Student: The target is a MerR family transcriptional regulator from Vibrio: MLIGAFSKQYNVTERTIRHYESIGLLPTLARNGRYRVFDQDAHQRMMFISRCKQIGLTLSEISELIPFFDAPKGERCKASLKVITDKKSVLNYEIEQKRAQLSRLEQLEKEVQQRIANTC

The starting nanobody is: QVQLVESGGGLVQAGGSLRLSCAASGSTYIPDGSGWYRQAPGKQRELVATITSGGRTNYADSVKGRFTISRDNAKNTVYLQMNSLKPEDTAVYYCRHDNGILGFDLYYWGQGTQVTVSS

How does it sit?

Tutor: Structures and effects alike come from computed assessments of the interface, not measurements. Numbering is sequential along each chain. The binder's CDR3 lays I101, L102, F104 and L106 on a largely hydrophobic, helical target surface around F48, L65 and F69. Target R76 forms a salt bridge with binder D32 and hydrogen bonds with N99 and G100. The best design so far serves as the template for the next.

Student: What happens with I to M at position 101, L to Q at 102 and Y to F at 107?

Tutor: That design greatly underperforms in silico, with no reliable placement. I101 and L102 both cover target F48 and L65, so polar glutamine may be unwelcome there, though the substitutions cannot be separated.

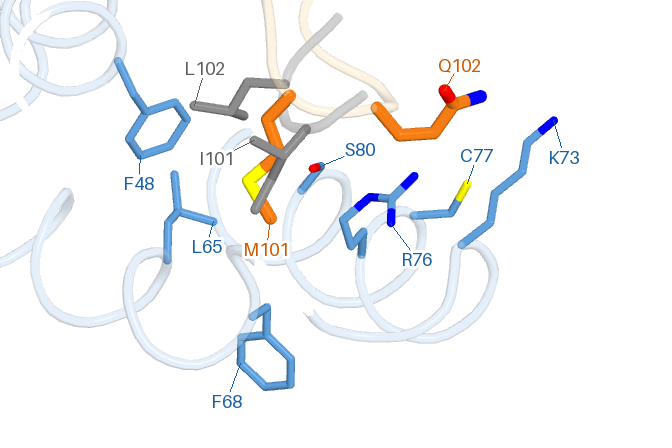
Binder substitutions I101M and L102Q near target F48, L65 and S80, with old side chains gray, new ones orange and target residues blue. In every panel, a dashed line is a polar contact in that particular model; the text follows the consensus of the predictions, so the two can differ.

Student: And Y to W at position 107 alone?

Tutor: It is predicted to be damaging, and the binding mode becomes uncertain. Y107 hydrogen bonds to target Q44 through its backbone, which tryptophan shares, so the contacts don't explain this.

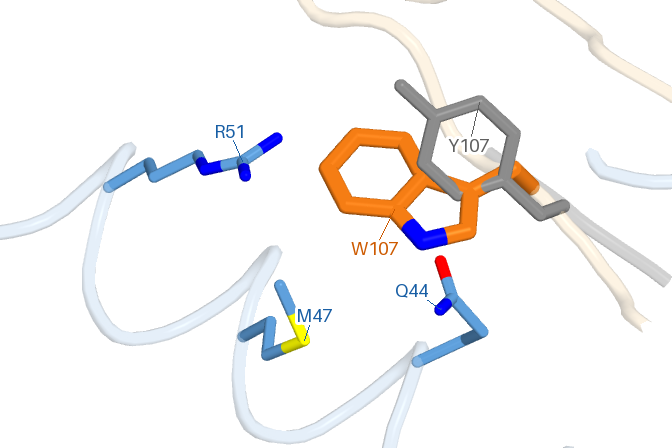
Y107W beside target Q44, M47 and R51.

Student: D to L at position 32, N to E at 99 and Y to F at 107?

Tutor: The combination is predicted to be very damaging and yields no dependable pose. Leucine cannot make D32's salt bridge to target R76, a plausible contributor.

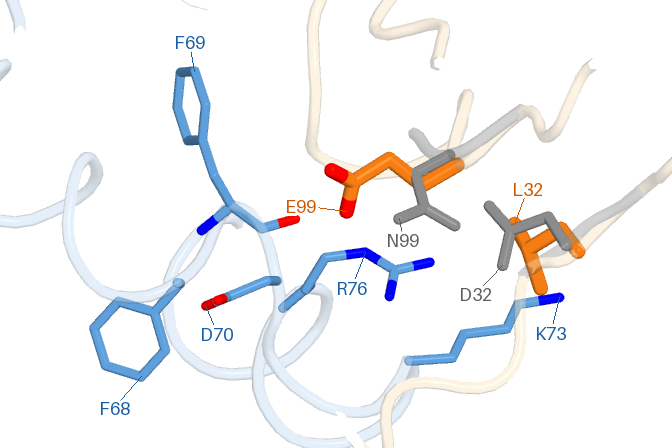
D32L and N99E, overlaid on the template's pose, near target F69 and R76.

Student: I to Y at position 30, S to M at 34 and N to W at 99?

Tutor: This outperforms the start in silico and becomes the template. I30 only grazes target R76, whereas Y30 lies along the target's D70, A71 and P72 loop and bonds to R76 through its backbone. W99 gives up a hydrogen bond to R76 but rests against both it and F69. M34 makes no lasting contact, while binder Y108 gains a bond to target D41. The broad rings probably help, though neither is isolated here.

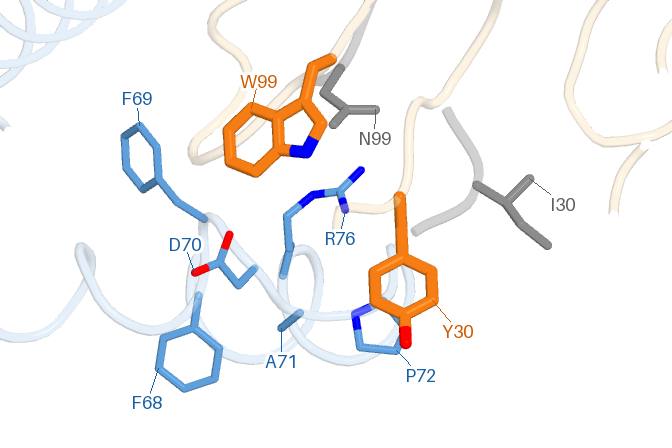
N99W and I30Y against target F69, D70, A71, P72 and R76.

Student: Y to Q at position 30, W to R at 99 and L to P at 102?

Tutor: It falls far short in silico, with no trustworthy pose. Both rings disappear, arginine brings a positive charge near target R76, and proline may disturb L102's backbone bond to target S80.

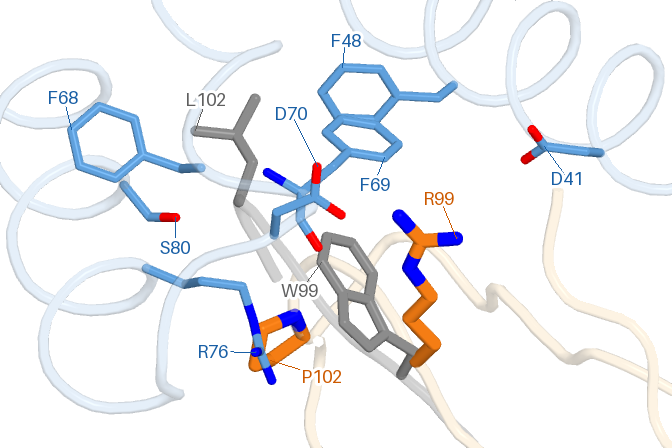
L102P and W99R, overlaid on the template's pose, near target F48, R76 and S80.

Student: Y to H at position 29, L to G at 106 and Y to W at 108?

Tutor: These are predicted to be damaging together. Glycine loses L106's contact with target F69 and scarcely reaches Q44. W108 stays against target Q40 and Q44 but loses tyrosine's bond to D41. Neither residue at 29 engages steadily, so the CDR3 losses seem likelier causes.

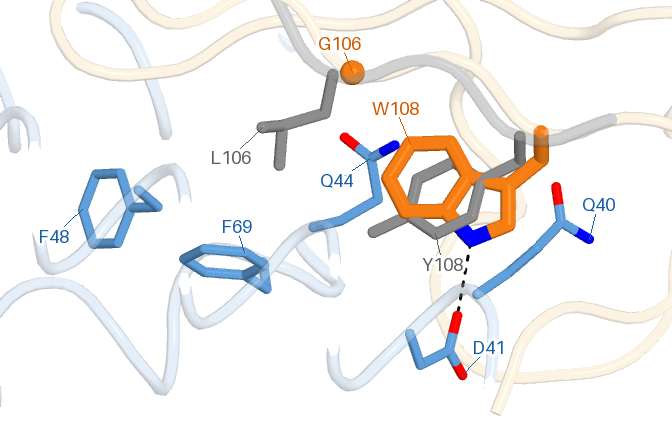
Y108W and L106G near target Q40, D41, Q44 and F69.

Student: Y to V at position 30, L to M at 102 and Y to N at 108?

Tutor: The design underperforms badly in silico and cannot be placed reliably. Smaller side chains at 30 and 108 presumably cover less of the target, and methionine may fit leucine's site differently.

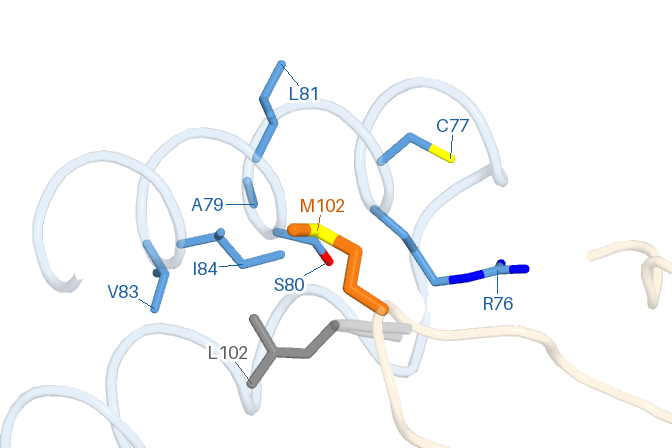
L102M, overlaid on the template's pose, near target S80, V83 and I84.

Student: Y to F at position 30, L to F at 102 and F to L at 104?

Tutor: A large loss is predicted, and the pose is uncertain. All three changes are chemically conservative, which suggests that shape matters, perhaps where L102 and F104 meet target F48.

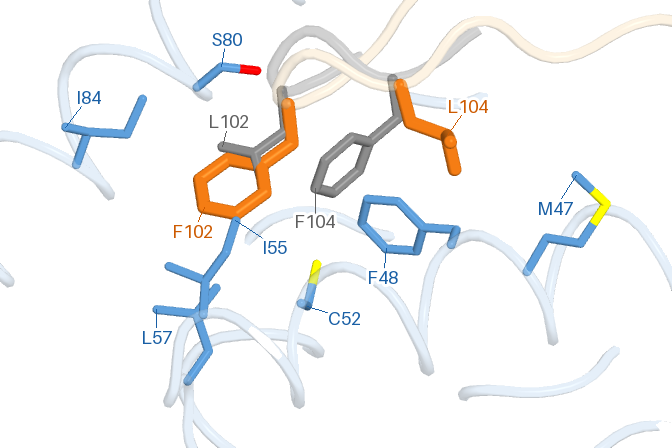
L102F and F104L near target F48, C52 and I84.

Student: Y to N at position 30, S to E at 53 and W to Q at 99?

Tutor: It underperforms in silico. E53, in CDR2, gains a salt bridge to target K73, and Q99 bonds to the backbone of target F69. But N30 keeps only the backbone bond to R76, and Y108 leaves target Q40 and D41. The new polar links apparently don't repay the lost packing.

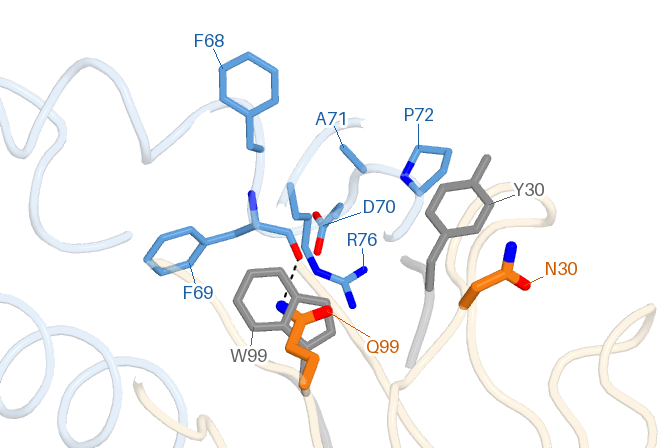
Y30N and W99Q near target F69, D70, P72 and R76.

Student: Y to R at position 107 by itself?

Tutor: It is predicted to be highly damaging, leaving no credible placement. Arginine could supply the same backbone bond to target Q44, so the reason is unclear.

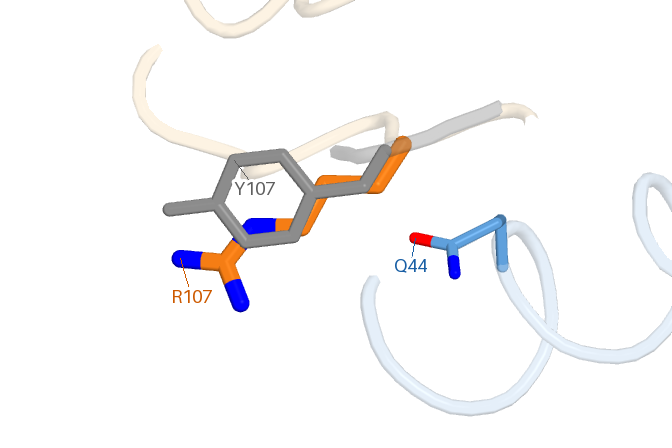
Y107R, overlaid on the template's pose, beside target Q44.

Student: W to Y at position 99?

Tutor: Tyrosine underperforms tryptophan in silico. It still touches target F69 and R76 and adds hydrogen bonds to the F68 and F69 backbone, while binder F104 loses target C52. Tryptophan's larger surface may be worth more here than those bonds.

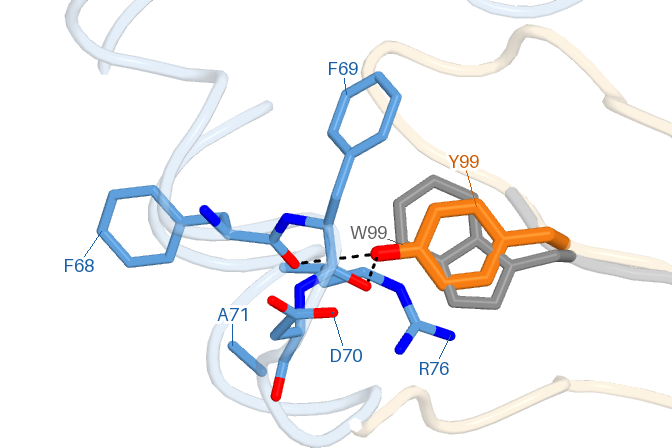
W99Y near target F68, F69 and R76.

Student: D to Q at position 32, W to D at 99 and F to Q at 104?

Tutor: Severe damage is predicted, without a dependable pose. D32's charge beside target K73 and R76 is removed, and the rings covering target F69 and F48 give way to polar groups. Any of these could contribute.

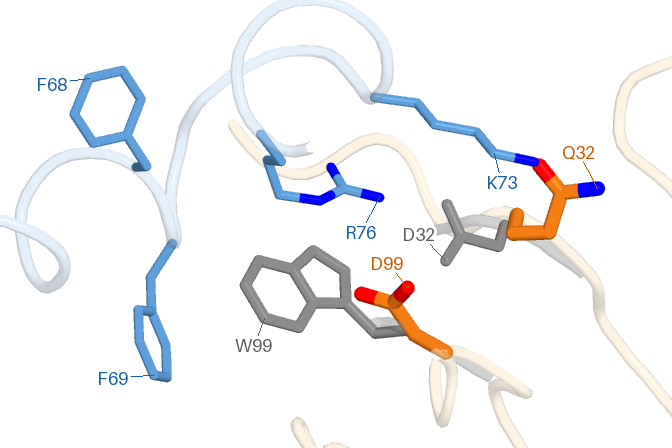
D32Q and W99D, overlaid on the template's pose, near target F69, K73 and R76.

Student: G to A at position 33, L to F at 106 and Y to R at 107?

Tutor: This is predicted to be advantageous, and becomes the template. L106 touches target Q44 and F69; F106 also reaches R45 and F48, plausibly filling the space between the target's rings. R107 keeps the backbone bond to Q44, and A33 has no stable contact. Since R107 alone fares so poorly in the previous template, its effect seems to depend on its companions.

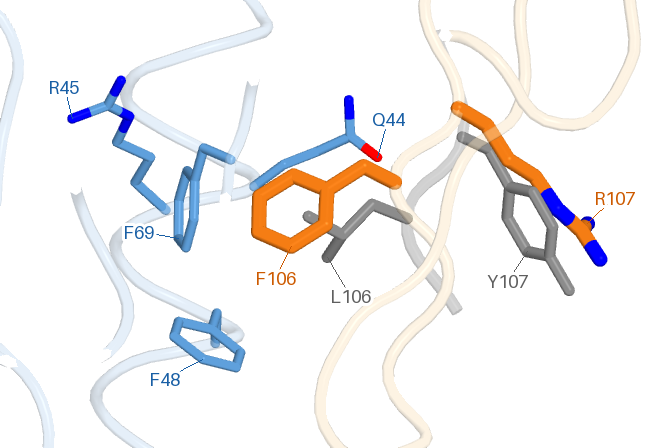
L106F and Y107R near target Q44, R45, F48 and F69.

Student: Y to H at position 29, F to W at 104 and F to M at 106?

Tutor: The design greatly underperforms in silico, and the binder shifts. H29 reaches target F69, but W104 trades F48 for R51, M106 retains only Q44, and R107's backbone bond goes. Uncovering the hydrophobic center is a likely cost.

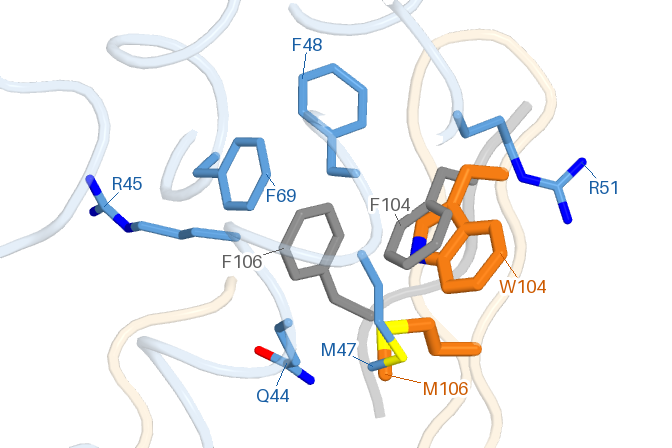
F104W and F106M near target Q44, M47, F48 and R51.

Student: W to Q at position 99, G to F at 103 and F to L at 106?

Tutor: Together they are predicted to be very damaging. F103 touches target R51 and I55 but lacks glycine's backbone bond to R51. Q99 again swaps packing against target F69 for a hydrogen bond, and L106 gives up R45 and F48.

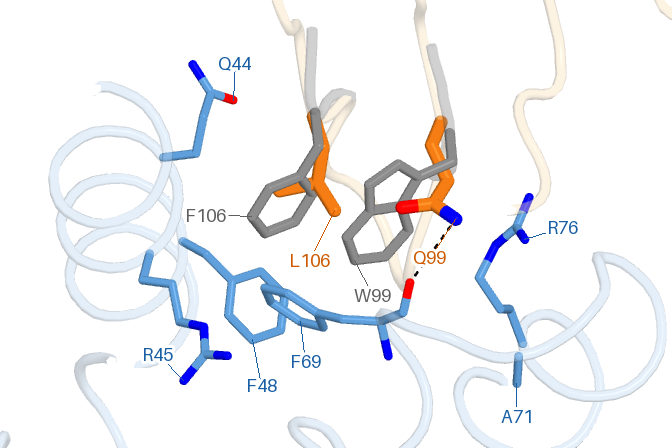
F106L and W99Q near target R45, F48, F69 and R76.

Student: Y to S at position 29?

Tutor: Serine is predicted to be advantageous and enters the template. Y29 only brushes target D70, while S29 bonds to it through both backbone and side chain. Binder T28 also gains a bond to the backbone of target F69. The small hydroxyl side chain probably lets CDR1 settle closer.

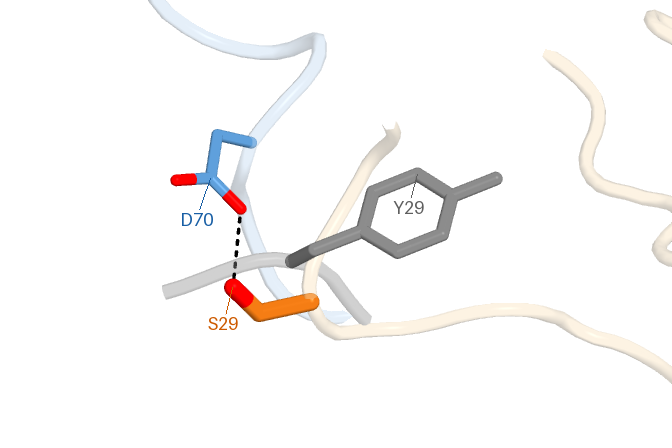
Y29S beside target D70.

Student: Y to P at position 30?

Tutor: Proline underperforms by a wide margin in silico. It loses all of Y30's contacts with target D70, A71, P72 and R76, and the neighboring T28 and S29 backbone-mediated bonds go too. Losing the ring and constraining the backbone could both matter.

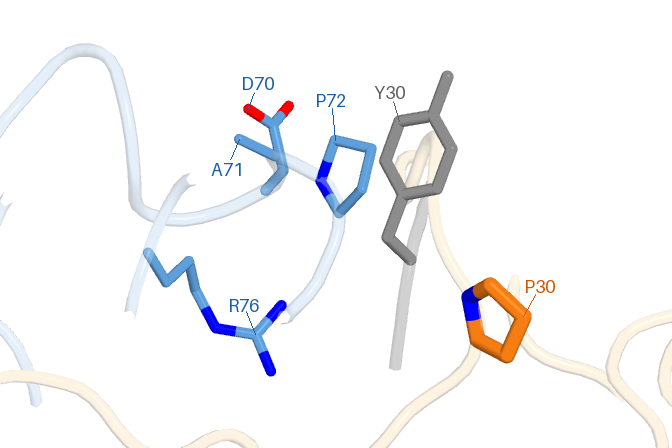
Y30P near target D70, A71, P72 and R76.

Student: Which design is best overall?

Tutor: The template carrying S29, Y30, A33, M34, W99, F106 and R107. It far outperforms the start in silico, with a confidently predicted interface: QVQLVESGGGLVQAGGSLRLSCAASGSTSYPDAMGWYRQAPGKQRELVATITSGGRTNYADSVKGRFTISRDNAKNTVYLQMNSLKPEDTAVYYCRHDWGILGFDFRYWGQGTQVTVSS

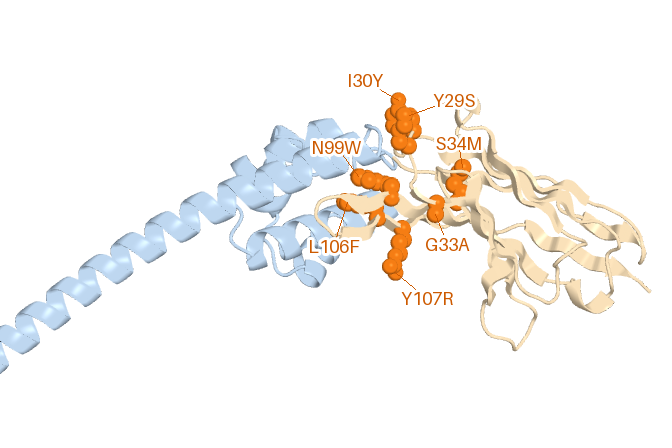
The final complex, with the target pale blue, the binder pale orange and side chains that differ from the start as orange spheres.

Student: What does this target want from a binder?

Tutor: The predictions favor hydrophobic cover for target F48, L65 and F69, supplied by binder I101, L102, F104 and F106, with tryptophan at 99 against target F69 and R76. Around the target's D70 loop, they favor a small hydrogen-bonding residue at 29, tyrosine at 30 and an acid at 32 facing R76. Binder Y108 suits target D41, and G103 offers its backbone to target R51. Single substitutions support S29, Y30 and W99; the other preferences are inferred from combinations.

The predictions disfavor proline at 30 and designs that trade these rings or the hydrophobic CDR3 tip for polar side chains, even when hydrogen bonds are gained. Position 107 calls for caution, because its contact runs through the backbone yet its side chain matters in ways that depend on context.